Tuning a nanobody against a Paenibacillus PRC-barrel protein

The target was a PRC-barrel domain-containing protein from Paenibacillus. The site lay along a short helix and the strand that follows it, together with neighboring strands and loops.

The target sequence, possibly one domain of the full protein, was: MKLLELIGLPVFDIGTGKQVSKVKDICITPDWKITHLQLVSRVRKQDMLIRWEDVTACGDDAVMITSGEAVQMKESASLERAFLSGEAALKGLPVMTSEGSQLGWVADVYFQPNMGNQITGLEISDGLLADLLEGRRQIEGMSRLTWGTDVIVVEESGGASAQSN

The starting nanobody was: DVQLQESGGGSVQAGGSLTLSCTASGLELYLSIMGWYRQAPGKERELIATINSSGSTYYKDSVQGRFIITRDNTGDNTKSTVTLQMNRLKPEDTAVYYCNTVNVSLDEETWGQGTRVTVSS

Predicted starting complex, target first:
Amino acid sequence: MKLLELIGLPVFDIGTGKQVSKVKDICITPDWKITHLQLVSRVRKQDMLIRWEDVTACGDDAVMITSGEAVQMKESASLERAFLSGEAALKGLPVMTSEGSQLGWVADVYFQPNMGNQITGLEISDGLLADLLEGRRQIEGMSRLTWGTDVIVVEESGGASAQSN
Amino acid sequence: DVQLQESGGGSVQAGGSLTLSCTASGLELYLSIMGWYRQAPGKERELIATINSSGSTYYKDSVQGRFIITRDNTGDNTKSTVTLQMNRLKPEDTAVYYCNTVNVSLDEETWGQGTRVTVSS
């Protein structure tokens, strides 16, 4: 799955079938681990969060959680990095090789919802026309990537590959 | 609707302890996150601690390790009591403390009347 597929999905309590919220954003550590889903709240400036371990399934139409009881409320400043928001937001961040060549921009992020919290790769856009003609590039594995404030740095020599989606 | 009843507070010397209590009454309290805000004179109201129905907590850094939030729910989910145990109090902790509830599903909140806490040096 890709993280953009989760954005805006309804969140249901699996025990009651009650809708709790919708997915607003995904919280990620600098070492490429998903920690929380951020939930929509219209009346509060604090973040409404569900821990990744409380997510039981990510489907095409919904995210299922263990219980609405597991939702937490925290100050926004307690979260460092996310997929869509913040100064170092992952989506749209430029991707550069360690030699100074730009590979493109982060279009999306790969993960496996049944395989723990590790991010498995990046989808790279090189503009609309290049994407249509050749597809988007994929970077598999996170070990040679550094998530900087302004750019993602890829160490060369076997760290990057291109694939059509 | 959720009804809140606050108790506790008062004056204490620096290094002392106080306990605040808040009882929420209503429907679907298992979907409610409860917590405490405080407002010192001339300052904005700030969130200091939260606890959800499953017992997961959050603390602001300035109170971490000194304040303990706990929650007790009735089996029918019509009442929840949250307790804020405040230890090693400092003059900077002087404020009006407000109990708060948020229903996650309805995106609605309820505020307590406020409880004054004064810490003298």
């Amino acid at each position: 799955m890709k993280l953009l597929e989760l954005i805006g999905l309804p969140v249901f309590d699996i025990g009651t079938g009650k809708q709790v919220s919708k997915v607003k954003d995904i919280c990620i550590t600098p070492d490429w681990k998903i920690t929380h889903l951020q939930l929509v709240s219209r009346v509060r400036k604090q973040d409404m969060l569900i821990r990744w371990e409380d997510v039981t399934a990510c489907g095409d139409d919904a995210v299922m959680i263990t219980s609405g009881e597991a939702v937490q409320m925290k100050e926004s400043a307690s979260l460092e990095r996310a997929f869509l928001s913040g100064e170092a937001a992952l989506k749209g961040l430029p991707v550069m090789t360690s030699e100074g060549s730009q590979l493109g921009w982060v279009a999306d992020v790969y993960f496996q919802p049944n395989m723990g919290n590790q991010i498995t790769g990046l989808e790279i856009s090189d503009g609309l026309l290049a994407d249509l003609l050749e597809g988007r590039r994929q970077i598999e594995g996170m070990s040679r990537l550094t998530w900087g404030t302004d750019v993602i740095v890829v160490e060369e020599s076997g760290g990057a590959s291109a694939q059509s989606n | 609707d959720v009804q809140l009843q606050e108790s506790g507070g008062g004056s204490v010397q620096a290094g002392g302890s106080l306990t605040l209590s808040c009882t929420a009454s209503g429907l679907e309290l298992y979907l409610s996150i409860m917590g405490w805000y405080r407002q010192a004179p001339g300052k904005e109201r700030e969130l200091i601690a939260t606890i959800n129905s499953s017992g997961s907590t959050y603390y602001k850094d300035s109170v971490q390790g000194r304040f303990i939030i706990t929650r007790d729910n009735t089996g029918d989910n019509t009442k929840s009591t949250v307790t804020l145990q405040m230890n090693r109090l400092k003059p900077e902790d002087t404020a009006v403390y407000y109990c708060n509830t948020v229903n996650v599903s309805l995106d609605e909140e309820t505020w307590g009347q406020g409880t004054r806490v004064t810490v003298s040096s």

All structures and binding changes described here were predicted by computer, not observed in experiments. Residues are numbered sequentially along each chain, without an antibody numbering scheme, and belong to the nanobody unless marked as the target's. Each variant was built on and compared with the best design so far, called the reference.

The first swap, p.Ser54Gln, replaced a serine in the CDR2 binding loop that rested against target Glu69. It was predicted to boost binding and was kept. Glutamine touched both Glu69 and Ala70 of the target, and neighboring Ser53 gained a hydrogen bond to target Glu69. The longer side chain probably covered more of the helix.

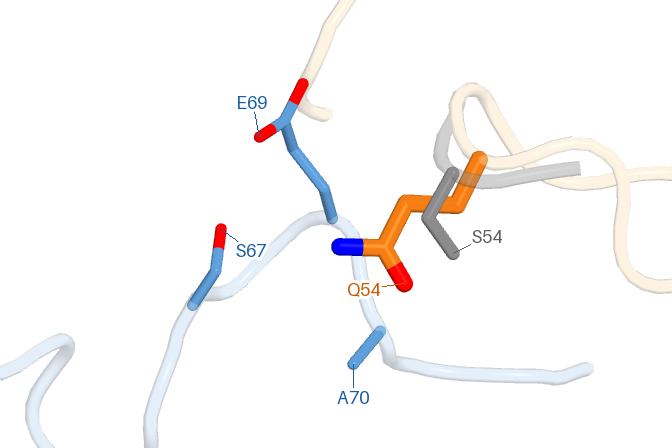
The p.Ser54Gln swap, with the old side chain in gray, the new one in orange, and target Ser67, Glu69 and Ala70 in blue. These views use one predicted model apiece and draw its polar contacts as dashes; only those that persist from model to model count as bonds in the text.

In CDR1, p.Ser32Thr changed a residue with no stable target contact. The swap was predicted to be neutral, and the reference stayed. Threonine made no lasting contact either, so its extra methyl group apparently had little to offer.

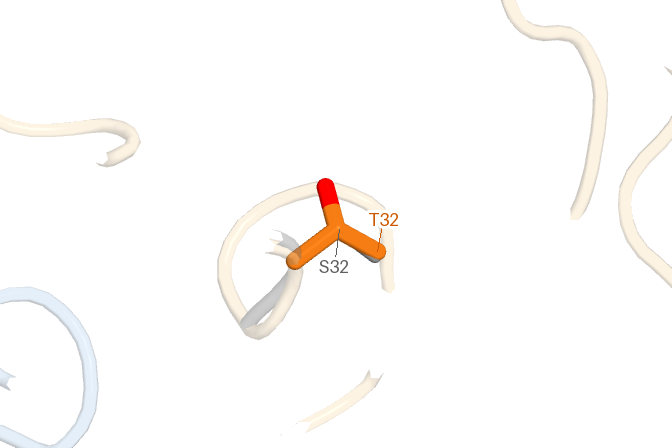
The p.Ser32Thr swap, with no target residue near enough to show.

The next variant combined p.Glu28Asp and p.Leu31Ala in CDR1. Glu28 had formed a salt bridge with target Lys18, while Leu31 lay against target Lys18 and Gly68. Predicted binding was stronger, and both swaps were carried forward. Asp28 lacked the bridge and Ala31 touched only target Gly68, but Tyr30 gained a hydrogen bond to target Asp13 and contact with target Lys18 and Gly68. The pair may have let the tyrosine settle in, though neither swap could be credited alone.

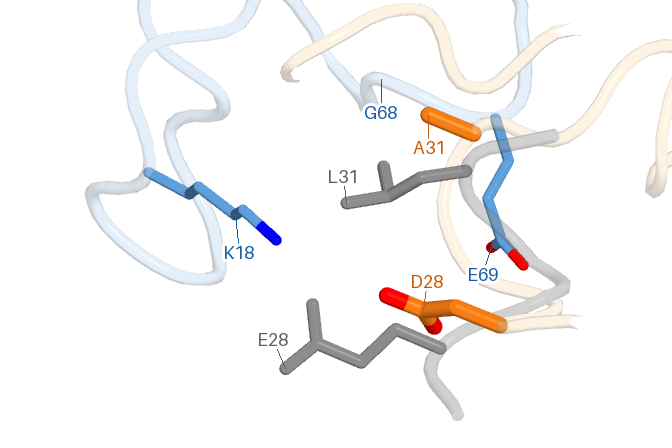
The p.Glu28Asp and p.Leu31Ala swaps beside target Lys18, Gly68 and Glu69.

Back in CDR2, p.Asn52Val replaced an asparagine that hydrogen-bonded to the backbone of target Glu69 and Val71. The result was a large predicted loss. The nanobody could no longer be placed reliably on the target. Valine's side chain cannot form hydrogen bonds, so the swap probably removed an anchor.

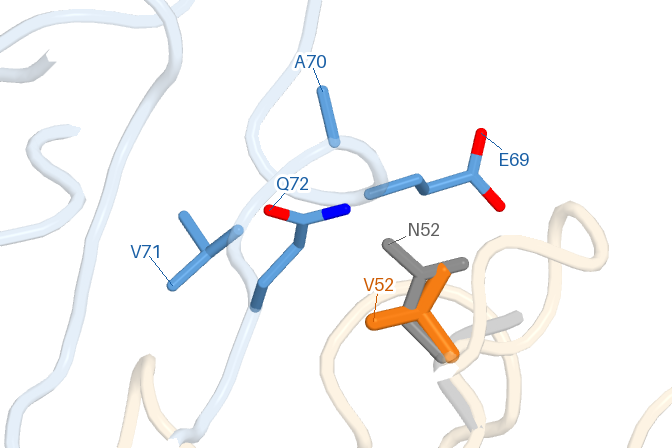
The p.Asn52Val variant overlaid on the reference pose, with target Glu69, Ala70, Val71 and Gln72.

The CDR3 swap p.Glu108Asn removed a negative charge from a position with no persistent target contact. It was predicted to be beneficial and joined the reference. Asn108 also stayed free of the target, but salt bridges appeared from Asp28 to target Lys18, Glu44 to target Lys45, and Lys60 to target Glu75. Meanwhile, Tyr37, Val102 and Val104 lost contacts. Any benefit was presumably indirect, since nothing at position 108 explained it.

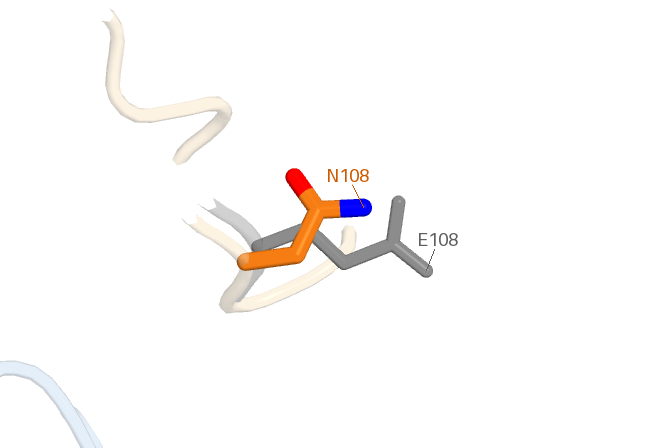
The p.Glu108Asn swap, with no target residue within drawing range.

With p.Ile33Glu, the change fell on a CDR1 isoleucine nestled against target Val71, Gln72 and Met73. Predicted binding was far weaker. No dependable complex emerged, plausibly because burying a charge against this largely nonpolar patch is costly.

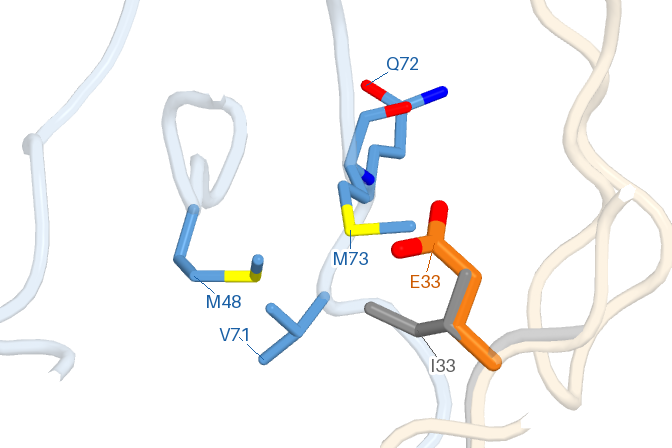
The p.Ile33Glu variant laid onto the reference pose, near target Met48, Val71, Gln72 and Met73.

Two CDR3 swaps came together in p.Val104Ile and p.Ser105Leu. Val104 had sat against target Val20 and Val71, while Ser105 only grazed target Gln19 and Val20. The pair was predicted to diminish binding. Ile104 met target Met48 and Val71, Leu105 took over target Val20, and the salt bridges of Asp28 and Lys60 disappeared. The added bulk may have shifted the nanobody, but the two effects could not be separated.

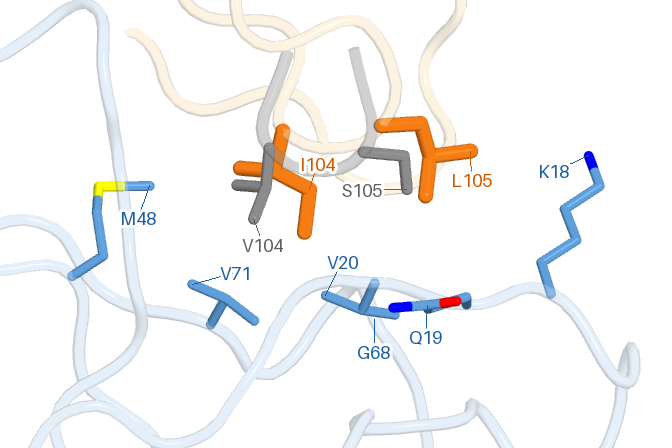
The p.Val104Ile and p.Ser105Leu swaps among target Lys18, Gln19, Val20, Met48, Gly68 and Val71.

In CDR2, p.Tyr58Arg replaced a tyrosine lying against target Lys74 and Glu75. This was predicted to be strongly deleterious. The variant had no trustworthy binding orientation. Losing the ring's flat surface and placing a positive charge near target Lys74 could both have contributed.

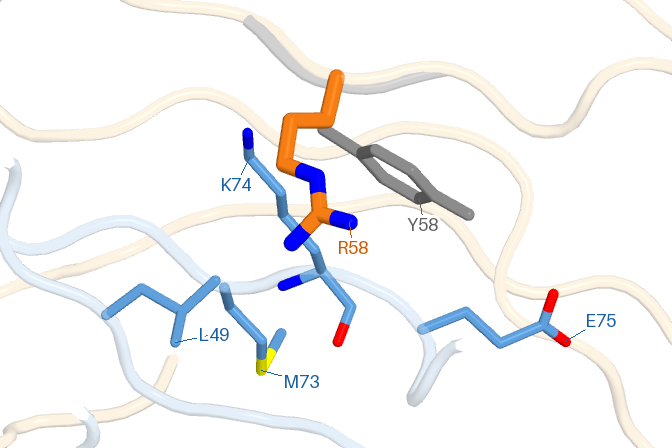
The p.Tyr58Arg variant superimposed on the reference pose, with target Leu49, Met73, Lys74 and Glu75.

Another variant paired p.Asp28Tyr in CDR1 with p.Asp107Tyr in CDR3. Asp28 had a salt bridge to target Lys18, and Asp107 touched target Ser41 and Arg42, hydrogen-bonding to the serine and to the arginine's backbone. A predicted loss followed. Tyr28 made a hydrogen bond in place of the bridge, and Tyr107 merely leaned on target Arg42. Small acidic side chains seemed better suited to these polar partners, although either swap could have caused the decline.

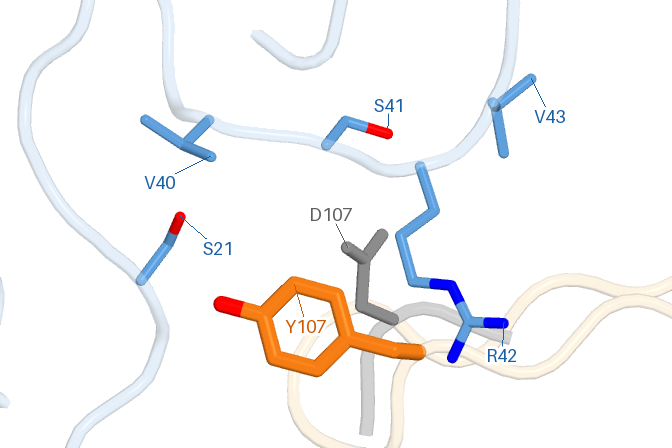
The p.Asp107Tyr swap beside target Ser21, Val40, Ser41, Arg42 and Val43.

The CDR1 swap p.Ala31Pro altered the alanine touching target Gly68. Predicted binding was weaker. Proline reached target Gly68 and Glu69, and Tyr37 regained a hydrogen bond to target Gln46. However, Tyr30 lost its bond to target Asp13, and the Asp28 and Glu44 salt bridges broke. Proline's rigid backbone may have distorted the loop.

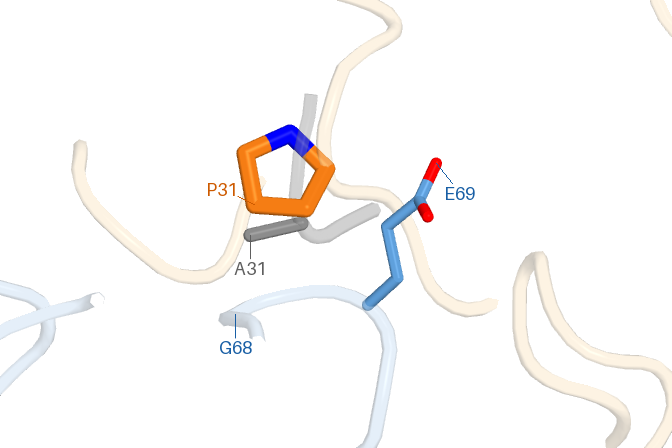
The p.Ala31Pro swap next to target Gly68 and Glu69.

At position 33, p.Ile33Phe put an aromatic ring where isoleucine met target Val71, Gln72 and Met73. It was predicted to diminish binding sharply. The complex could not be modelled with confidence. Taken with the glutamate result, this suggested that the patch needed a particular size and shape as well as nonpolar character.

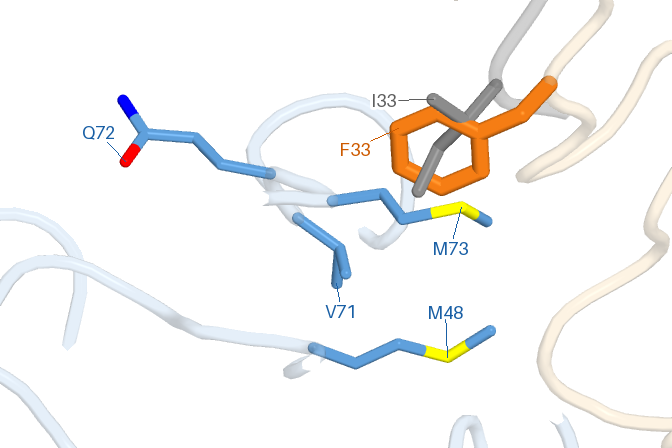
The p.Ile33Phe variant overlaid on the reference pose, with target Met48, Val71, Gln72 and Met73.

Next, p.Ala31Leu restored the original leucine in place of the alanine resting on target Gly68. Predicted binding was about the same, so alanine stayed. Leucine regained target Lys18 and Ser105 bonded to the backbone of target Gln19, perhaps offsetting the loss of the Asp28 salt bridge and of Tyr30's bond to target Asp13. In this background, a small residue at position 31 held no clear advantage.

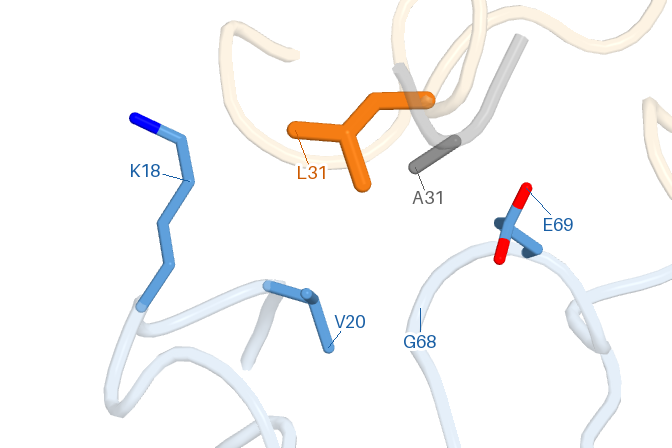
The p.Ala31Leu swap among target Lys18, Val20, Gly68 and Glu69.

Next door, p.Tyr30Phe removed the hydroxyl from a tyrosine that hydrogen-bonded to target Asp13 and the backbone of target Gly68 while resting on target Glu69. The swap was predicted to be deleterious. Phenylalanine only brushed target Glu69, and the Glu44 salt bridge was also lost. The hydroxyl had probably been holding the ring in place.

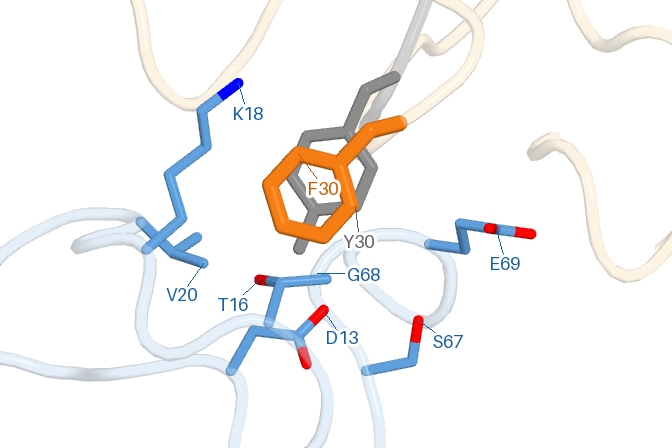
The p.Tyr30Phe swap with nearby target residues, including Asp13, Lys18, Gly68 and Glu69.

In CDR2, p.Gln54Thr shortened the side chain spanning target Glu69 and Ala70. The predicted loss was large. Threonine touched only target Glu69, as serine had, and the Asp28 salt bridge vanished. Reach again seemed to matter, though the contacts did not fully explain the size of the drop.

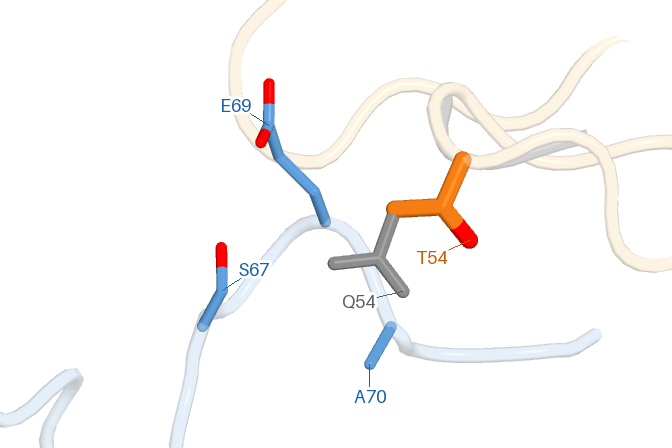
The p.Gln54Thr swap beside target Ser67, Glu69 and Ala70.

The pair p.Ile33Gln and p.Tyr58Met changed the CDR1 isoleucine on target Val71, Gln72 and Met73 and the CDR2 tyrosine on target Lys74 and Glu75. Predicted binding was much weaker. No reliable arrangement of the two proteins emerged. Either swap might have been responsible, since both positions had been sensitive on their own.

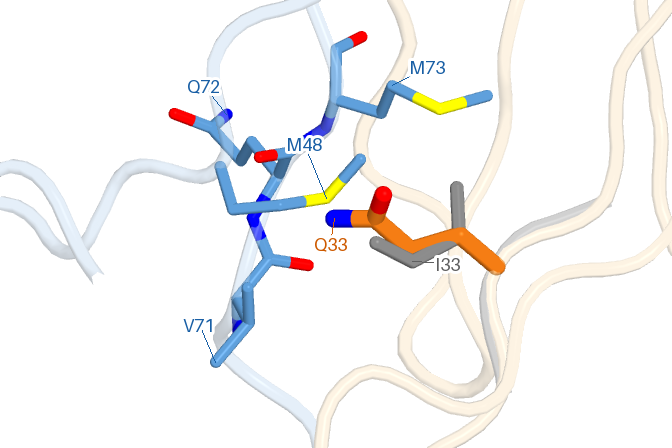
The p.Ile33Gln swap laid onto the reference pose, near target Met48, Val71, Gln72 and Met73.

The best design overall carried p.Glu28Asp, p.Leu31Ala, p.Gln54 in place of Ser54, and p.Glu108Asn. Its predicted binding was far stronger than that of the starting nanobody, and its interface was modelled with confidence.

Its sequence was: DVQLQESGGGSVQAGGSLTLSCTASGLDLYASIMGWYRQAPGKERELIATINSQGSTYYKDSVQGRFIITRDNTGDNTKSTVTLQMNRLKPEDTAVYYCNTVNVSLDNETWGQGTRVTVSS

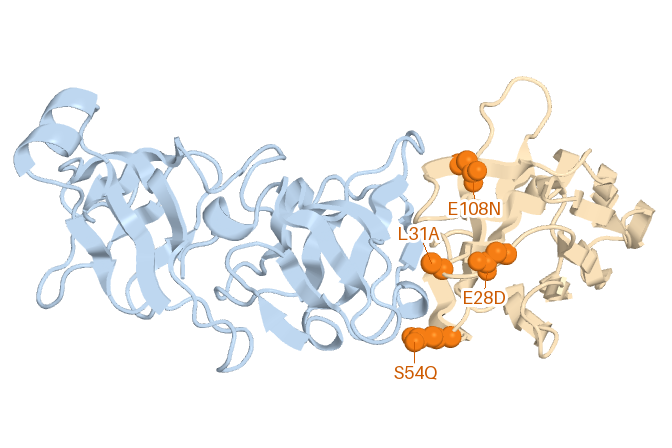
The final complex, with the target in pale blue, the nanobody in pale orange, and side chains that differ from the start as orange spheres.

The predictions favored a binder that closely followed the target from Gly68 to Glu75. That meant a hydroxyl-bearing ring at position 30 that also reached target Asp13, a compact hydrophobic isoleucine at 33, an asparagine at 52 to bond with the target backbone, a long polar glutamine at 54, and a tyrosine at 58. Around this core, the best model placed Val104 on target Val20 and Val71 and Asp107 on target Ser41 and Arg42, with Asp28, Glu44 and Lys60 meeting opposite charges. Neutral asparagine was preferred to glutamate at 108, and either alanine or leucine suited 31.

The predictions argued against glutamate or an aromatic ring at 33, proline at 31, a short side chain at 54, arginine at 58, and removal of the hydrogen-bonding groups at 30 or 52. Added bulk at 104 and 105, and tyrosines at 28 and 107, were disfavored as pairs.